# Swapping antibody side chains against a ribbon-helix-helix protein

The surface covered by the binder consisted of two helical stretches and the short loop between them. It offered small hydrophobic side chains and exposed backbone, flanked by charged residues. The target was a ribbon-helix-helix domain-containing protein, and the binder was an antibody Fv. All structures and binding outcomes here were computed, not measured.

Target sequence: MSEAPRKHSLTLGGHRTSVSLEDAFWTGFKELAAARGLGLNEAAREIDAARDPGTGLATAIRLAVLRHYRDR

Starting Fv: VH: QVQLQESGPGLVAPSQSLSITCTVSGFSLTSYSVNWVRQPPGKGLEWLGMILDSGSTDYNSALKSRLSISKDNSKSQVFLKMNSLHTDDTARYYCARNPNYSGYYWGQGTTLTVSS VL: DIVLTQSPASLSASVGETVTITCRASGNIDDELAWYQQKQGKSPQLLVYYASRLADGVPSRFSGSGSGTQYSLKINSLQPDDFGSYYCQHSYDSPRTFGGGTKLEIK

Here is the predicted structure of the unmutated complex.
């Protein structure tokens, strides 16, 4: 298993963007979305809308994944 | 267990507004999104919109100028409002919880007839 | 909006046959596709989610497949209870949309 980030495409409001996430965080993000009954882009959009303006989307996703697993 | 139940007016005149309530049990509206779907008699399913666990809403592009979805988490209720009704809005209206690990749940639906 | 095109619109088949219904998306939906069965007078019932995962209680003669923009629902060894309408739906992006439906009639 590589711990290096890999690029993943997301669509936010009809616009494509890219995030670099490690496999463990990408897998955790998919689990978080599934637990909320959301598609992956829907979950990303919610995280994007809630994040602080100075926080990158990849970082916001990692933090959301961390909170998801900590709160289990 | 998980249940959703729609309650609405049944019959409404054209140009008036629709208000339908979805009462849910067995899950929290702070953890799951709820969709609204309609089906005109003899026709297919049409997604109307949803309200996410966060309270954010998404709408059918063609209908969004007439639609409003809201909820009351403490009462376990989701509300659909549609303005400026036409006879074409005659349909069965469903609320449904988004799919996840535990499946996807639909209400029984409530019929709306728009007629003079 | 992503448009889902189902084929065929209607289908007649005999008990014991295998049928395939297709759903083509106007853009990539990355397996975020569900299949529903609706019997006359009833609410839709989930058959498949994430393109290929069977919902709890769904017989294994149902299967979903596909990727990208092309998806299929296959029903092996058709039973009398399988007649009704079938719909695909994507959850990839907003708005979510349904396919136009496929009416399956058993000969």
């Amino acid at each position: 298993m590589s711990e290096a980030p890999r690029k993943h495409s997301l669509t936010l409001g009809g616009h494509r963007t890219s995030v670099s996430l490690e496999d463990a965080f990408w897998t955790g993000f998919k689990e978080l979305a599934a637990a909320r009954g959301l598609g992956l882009n829907e979950a990303a959009r919610e995280i994007d809308a809630a994040r602080d303006p100075g926080t990158g989307l990849a970082t916001a996703i990692r933090l959301a994944v961390l909170r998801h697993y900590r709160d289990r | 267990q998980v249940q959703l139940q729609e309650s609405g007016p049944g019959l409404v005149a054209p140009s008036q507004s629709l208000s339908i309530t979805c009462t849910v049990s067995g899950f929290s509206l702070t953890s799951y999104s709820v969709n609204w779907v309609r089906q005109p008699p003899g026709k297919g399913l049409e997604w109307l919109g949803m309200i996410l666990d966060s309270g954010s809403t998404d709408y059918n592009s063609a209908l969004k100028s007439r639609l409003s979805i809201s909820k009351d988490n403490s009462k376990s209720q989701v509300f659909l409002k549609m303005n400026s009704l036409h006879t074409d809005d005659t349909a069965r209206y469903y609320c449904a919880r988004n799919p996840n690990y535990s499946g996807y749940y639909w209400g029984q639906g409530t019929t709306l007839t728009v007629s003079s | 909006d992503i448009v889902l095109t189902q084929s065929p619109a209607s289908l007649s088949a005999s008990v014991g046959e295998t049928v395939t219904i297709t759903c083509r998306a106007s853009g990539n939906i990355d397996d975020e596709l569900a299949w529903y069965q609706q019997k006359q007078g009833k609410s839709p019932q989930l058959l498949v989610y994430y393109a290929s995962r069977l919902a709890d209680g769904v017989p294994s003669r149902f299967s979903g497949s596909g990727s990208g923009t092309q998806y299929s629902l296959k029903i092996n060894s058709l039973q009398p209870d399988d007649f009704g309408s079938y719909y695909c739906q994507h959850s990839y992006d907003s708005p979510r949309t349904f396919g136009g439906g496929t009416k399956l009639e058993i000969k």

Numbering is sequential along each chain. Binder residues carry the label VH or VL, and unlabelled residues belong to the target.

In the starting model, CDR-H2 faced Arg36, Glu42, Arg45 and Glu46, while CDR-H3 lay against Ala34, Ala35 and Gly37. VL covered Gly39 through Glu42. Each variant was built from and compared with the reference, the best design up to that point.

## VH Tyr99 and VL Pro91

With tyrosine in place of VH Pro99 and proline in place of VL Ser91, the variant ranked far lower than the start. The original residues, in CDR-H3 and CDR-L3, had only grazed the target, the former at Gly37 and the latter at Gly39 and Glu42. No reliable pose emerged to explain the drop.

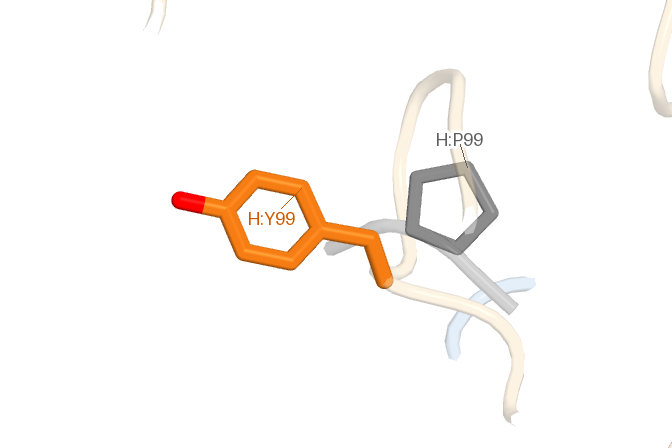
Tyrosine (orange) in place of VH Pro99 (gray), overlaid on the earlier pose, with no target residue (blue elsewhere) near enough to draw. The close-ups each come from a single predicted structure, whose polar contacts are dashed; some don't hold up in repeat predictions, and the text doesn't count them.

## VH Trp53 and VH Thr99

Tryptophan in place of VH Asp53, with threonine in place of VH Pro99, ranked lower. The aspartate had formed a salt bridge with Arg36 while sitting near the like-charged Glu46; tryptophan simply rested against both. Threonine brushed Ala34 through Gly37, and VH Tyr101 lost its packing against Ala35. The new contacts may not have repaid those losses.

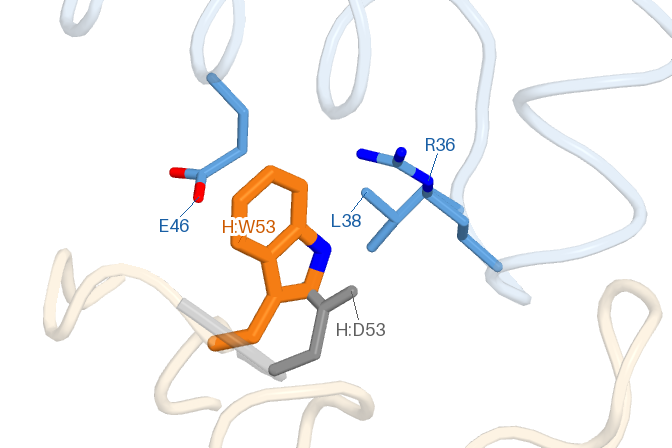
Tryptophan in place of VH Asp53, beside target Arg36, Leu38 and Glu46.

## VL Phe32 and VL Ile91

Phenylalanine in place of VL Glu32 and isoleucine in place of VL Ser91 ranked higher, and this variant became the reference. In CDR-L1, glutamate had touched Gly39 and hydrogen-bonded to the Leu40 backbone, whereas the ring spread across Lys30, Ala33, Ala34, Gly39 and Leu40. Isoleucine replaced serine's glancing contacts with packing against Gly37 and Leu38, and its backbone hydrogen-bonded to that of Gly39. Alanine and glycine let large nonpolar groups approach closely, which plausibly suited both swaps.

The pose also shifted. VL Asp30 gained a salt bridge to Lys30, VH Ser56 a hydrogen bond to Arg45, and VH Pro99 firmer contact with Gly37. Meanwhile, VH Asp53 lost its bridge to Arg36, VH Leu52 its packing against Leu38, and VH Tyr101 its packing against Ala34.

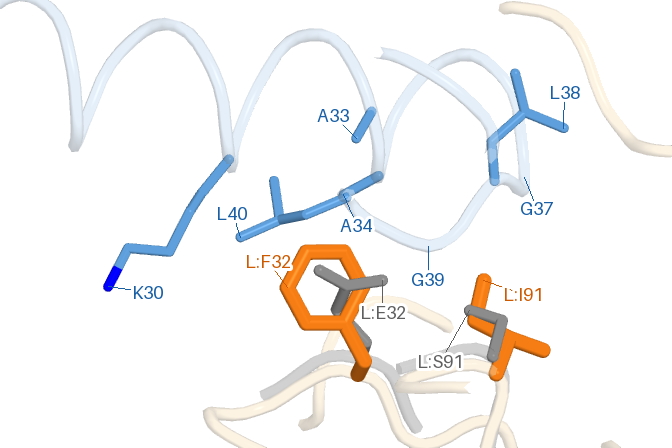
Phenylalanine in place of VL Glu32 and isoleucine in place of VL Ser91 near target Lys30, Ala33, Ala34 and Gly37 through Leu40, with the old binder overlaid on the new pose.

## VL Val32 and VL His50

The design ranked far lower with valine in place of VL Phe32 and histidine in place of VL Tyr50, in CDR-L2. Both original rings had lain against Ala34. The variant could not be placed with confidence, but valine was probably too short to span the patch that phenylalanine covered.

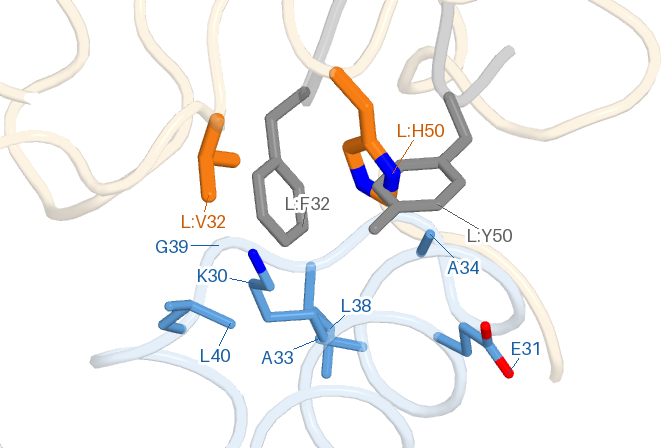
Valine in place of VL Phe32 and histidine in place of VL Tyr50, near target Lys30, Ala33, Ala34 and Leu40.

## VH Asn54 and VH Asp99

Asparagine in place of VH Ser54, paired with aspartate in place of VH Pro99, ranked far lower. Serine's backbone and side-chain hydrogen bonds to Glu46 gave way to a faint contact. Proline had sat against Gly37, while aspartate only skimmed Ala35. VH Ser56 also lost its bond to Arg45, and a restored bridge between VH Asp53 and Arg36 apparently could not compensate.

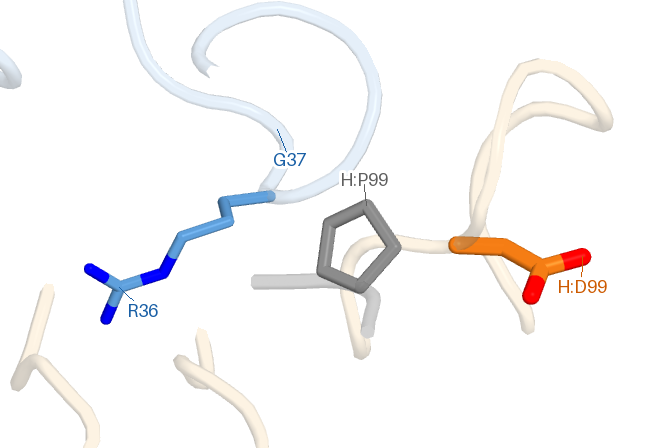
Aspartate in place of VH Pro99, with target Arg36 and Gly37.

## VL Lys49 and VL Leu91

A variant carrying lysine in place of VL Tyr49 and leucine in place of VL Ile91 ranked far lower. The framework tyrosine had scarcely reached Ala34, while isoleucine had fitted against the target loop. Leucine branches differently, so shape may have mattered, but the paired swaps and the lack of a dependable pose left the cause open.

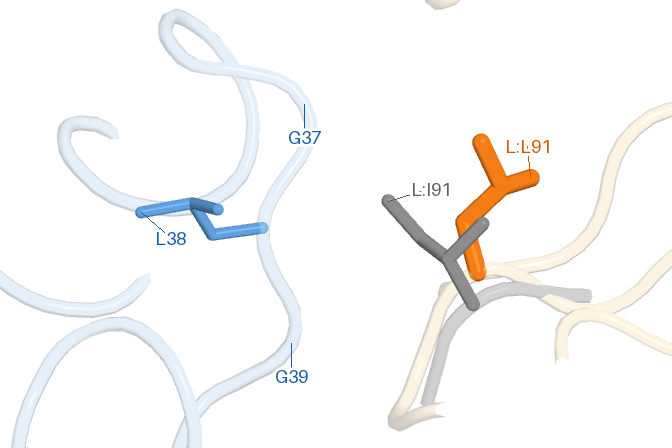
Leucine in place of VL Ile91, beside target Gly37, Leu38 and Gly39.

## VH Tyr52 and VL Asp50

Tyrosine in place of VH Leu52 and aspartate in place of VL Tyr50 together ranked lower. Leucine had contacted Glu46; the new tyrosine also reached Leu38 and Glu42 and hydrogen-bonded to Arg45. However, VH Ser56 switched from Arg45 to Glu46, VH Ser54 lost its backbone bond to Glu46, and VL Asp50 hardly met Ala34. Those changes may have outweighed the added packing.

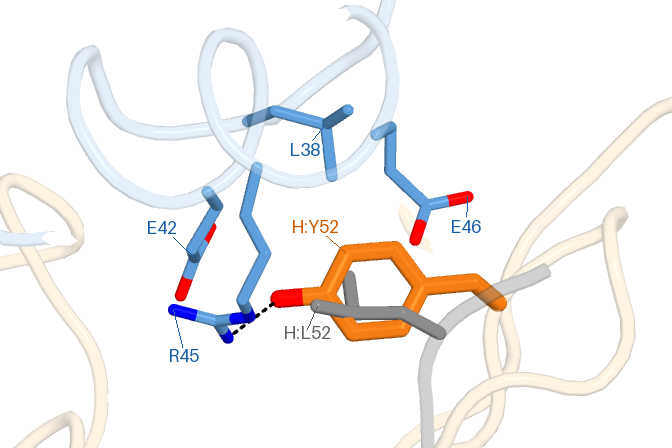
Tyrosine in place of VH Leu52, among target Leu38, Glu42, Arg45 and Glu46.

## VH Met52 and VL Asp50

With methionine in place of VH Leu52 and aspartate in place of VL Tyr50, the design ranked far lower. Methionine kept Glu46 and added Glu42, but VH Ser56 lost Arg45 and VL Ile91 lost Leu38. Aspartate again made little contact with Ala34, suggesting that a short, charged group was a poor cover for this nonpolar spot.

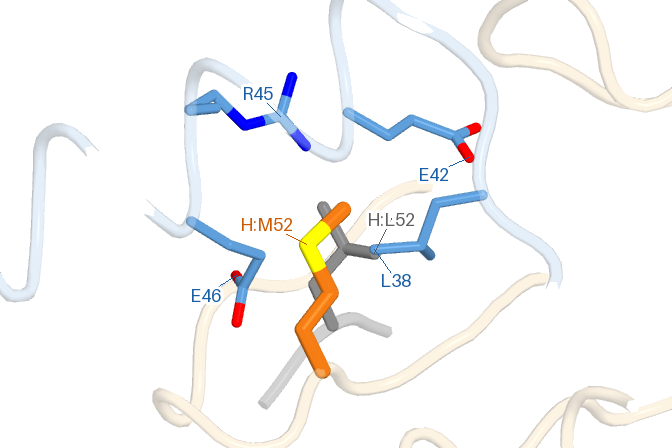
Methionine in place of VH Leu52, among target Leu38, Glu42, Arg45 and Glu46.

## VH Lys58 and VL Pro53

Lysine in place of VH Asp58, with proline in place of VL Arg53, ranked far lower. Aspartate had formed a salt bridge with Arg45 despite nearby Glu42, and the CDR-L2 arginine had only brushed Glu31. No trustworthy pose was found. Lysine might have repelled Arg45, or proline might have distorted its loop.

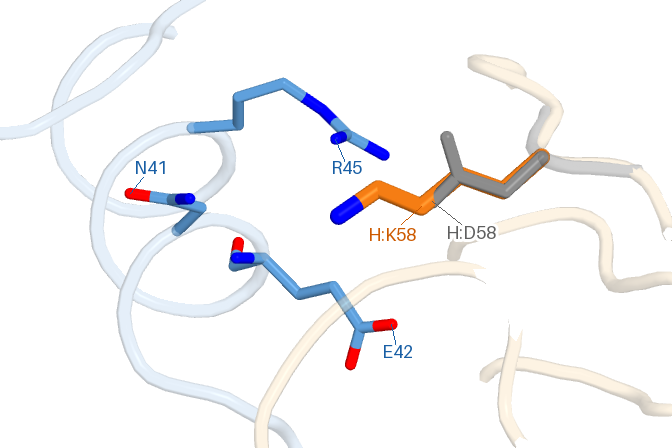
Lysine in place of VH Asp58, overlaid on the earlier pose near target Asn41, Glu42 and Arg45.

## VH Arg52 and VH Gly54

The variant with arginine in place of VH Leu52 and glycine in place of VH Ser54 ranked far lower. Both original residues had engaged Glu46, and the new pose was uncertain. Although arginine could in principle pair with glutamate, its bulk or the missing serine hydroxyl may have cost more.

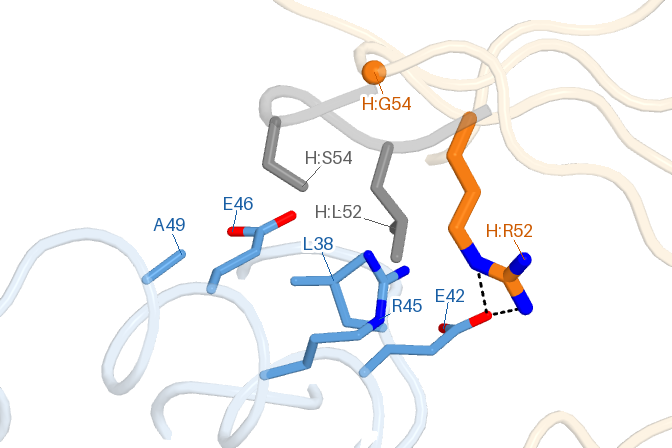
Arginine in place of VH Leu52 and glycine in place of VH Ser54, near target Glu42, Arg45 and Glu46.

## VL Lys53 and VL Tyr93

Lysine in place of VL Arg53 and tyrosine in place of VL Asp93 left the ranking essentially unchanged, and neither was kept. Arginine's light touch on Glu31 and aspartate's hydrogen bond from CDR-L3 to Asn41 disappeared without steady replacements, so both seemed dispensable.

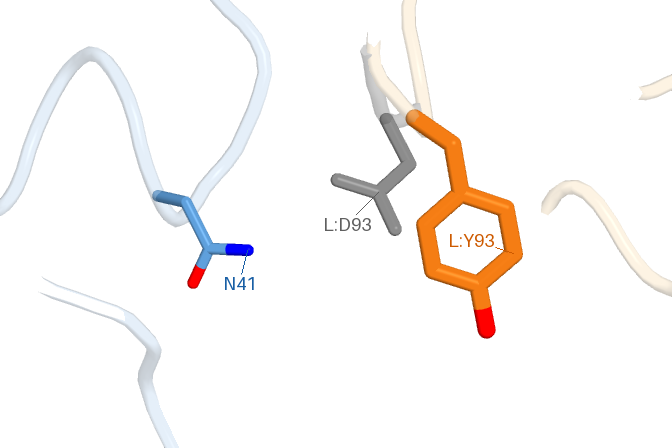
Tyrosine in place of VL Asp93, with target Asn41.

## VH Ala33 and VH Gly102

With alanine in place of VH Ser33 and glycine in place of VH Ser102, the variant ranked higher and became the reference. The CDR-H1 serine had grazed Leu38, and the CDR-H3 serine had made no lasting contact. Neither new residue touched the target consistently, so the contacts did not explain the gain.

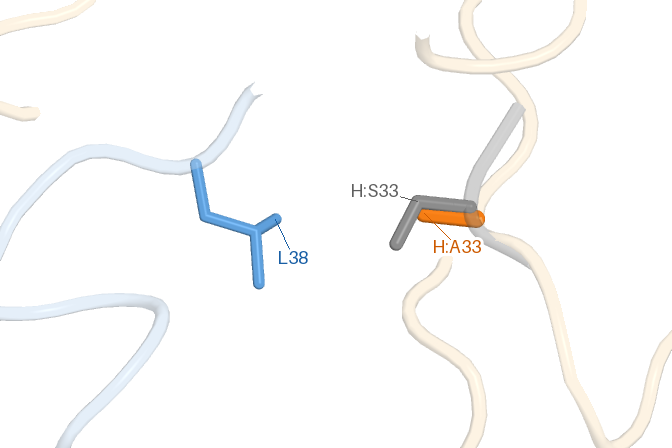
Alanine in place of VH Ser33, with target Leu38.

## VL Glu32 and VL Arg93

Glutamate in place of VL Phe32, alongside arginine in place of VL Asp93, ranked lower. The ring's broad packing shrank to contact with Gly39 and a hydrogen bond to the Leu40 backbone, and VL Asp30 lost its bridge to Lys30. Arginine gave up the bond to Asn41, but since that had seemed dispensable, the missing ring was the likelier cause.

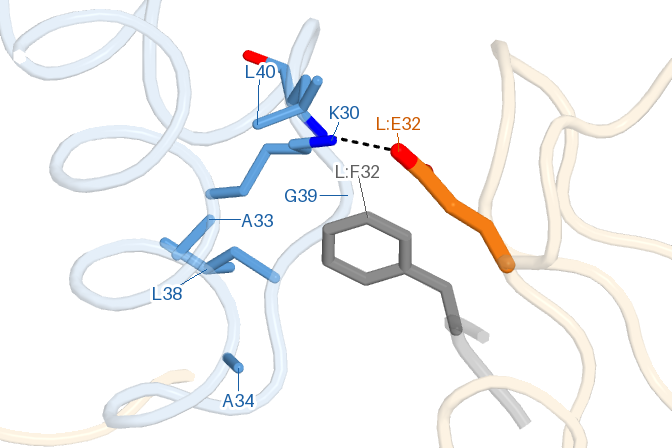
Glutamate in place of VL Phe32, facing target Lys30, Ala33, Ala34, Gly39 and Leu40.

## VH Thr54 and VL Glu32

The design ranked lower with threonine in place of VH Ser54 and glutamate in place of VL Phe32. Threonine kept the side-chain bond to Glu46 but not the backbone bond. In a shifted pose, glutamate again failed to cover Ala33 and Ala34, VL Asp30 lost Lys30, and VH Ser56 lost Arg45. These repeated losses suggested that the ring helped position the wider interface.

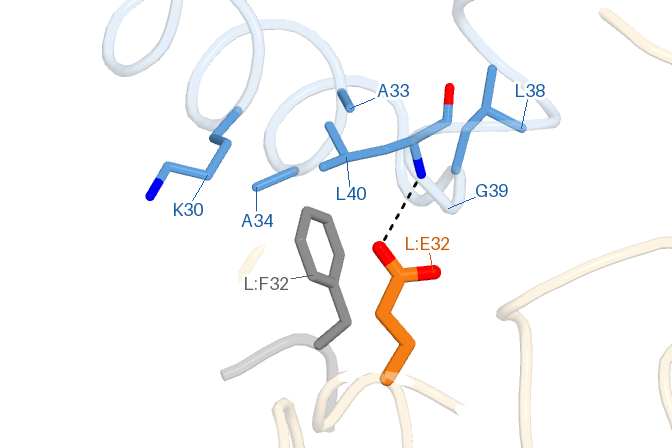
Glutamate in place of VL Phe32, near target Lys30, Ala33, Ala34 and Leu38 through Leu40.

## VH Arg31 and VH Arg52

Arginine in place of both VH Ser31 and VH Leu52 ranked far lower. The CDR-H1 serine had lacked a steady contact, whereas leucine had rested against Glu46. As with the earlier variant containing VH Arg52, no reliable pose emerged, hinting that a long, charged side chain fitted poorly there.

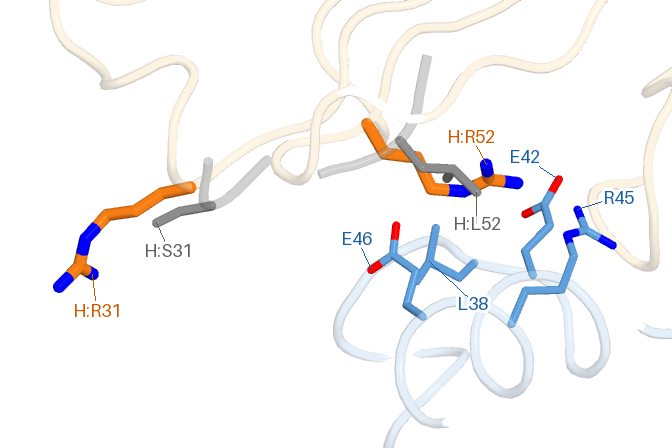
Arginine in place of VH Leu52 and VH Ser31, with target Leu38, Glu42, Arg45 and Glu46.

## VH Arg31 and VH Thr54

A variant with arginine in place of VH Ser31 and threonine in place of VH Ser54 ranked lower. Arginine gained only a slight touch on Arg36, threonine lost serine's hydrogen bonds to Glu46, and VH Met50 came away from Glu42. Threonine's extra methyl group may have disturbed the bonding geometry.

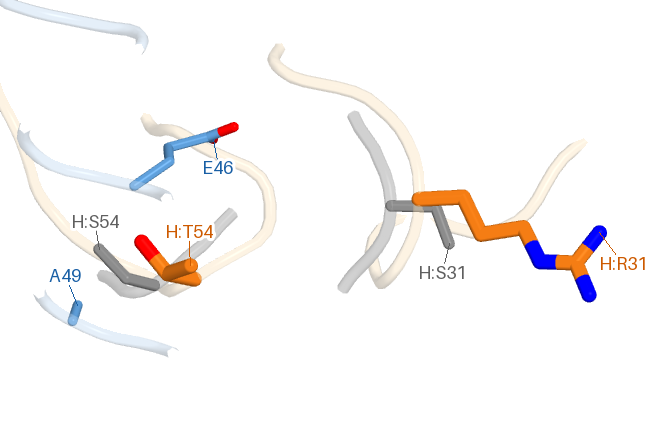
Threonine in place of VH Ser54 and arginine in place of VH Ser31, with target Glu46 and Ala49.

## The final design

The best design combined VL Phe32, VL Ile91, VH Ala33 and VH Gly102. It ranked far higher than the start, and its interface was predicted with moderate confidence.

Final Fv: VH: QVQLQESGPGLVAPSQSLSITCTVSGFSLTSYAVNWVRQPPGKGLEWLGMILDSGSTDYNSALKSRLSISKDNSKSQVFLKMNSLHTDDTARYYCARNPNYGGYYWGQGTTLTVSS VL: DIVLTQSPASLSASVGETVTITCRASGNIDDFLAWYQQKQGKSPQLLVYYASRLADGVPSRFSGSGSGTQYSLKINSLQPDDFGSYYCQHIYDSPRTFGGGTKLEIK

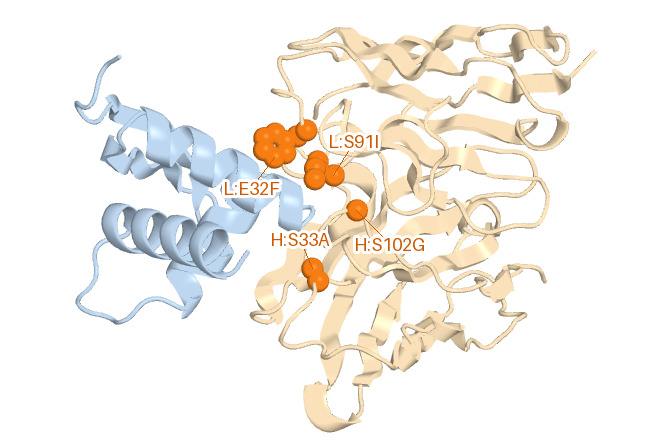
The final complex, with the target pale blue, the binder pale orange and side chains differing from the start as orange spheres.

## What the target wanted from a binder

The predictions favored nonpolar cover over Ala33, Ala34 and the adjoining loop: aromatic rings at VL 32 and VL 50, and isoleucine at VL 91. Along the charged helix, they favored keeping VH Leu52 and the small hydrogen-bonding VH Ser54 against Glu46, VH Ser56 and the acidic VH Asp58 against Arg45, and the basic VL Arg96, never varied, stayed paired with Glu42. Small residues at VH 33 and VH 102 were preferred together, for unclear reasons.

The predictions disfavored variants that removed those rings, replaced VH Pro99 or VH Ser54, put arginine, methionine or tyrosine at VH 52, reversed the charge at VH 58, or put leucine or proline at VL 91. Because all swaps came in pairs, each preference at a single position remained an inference.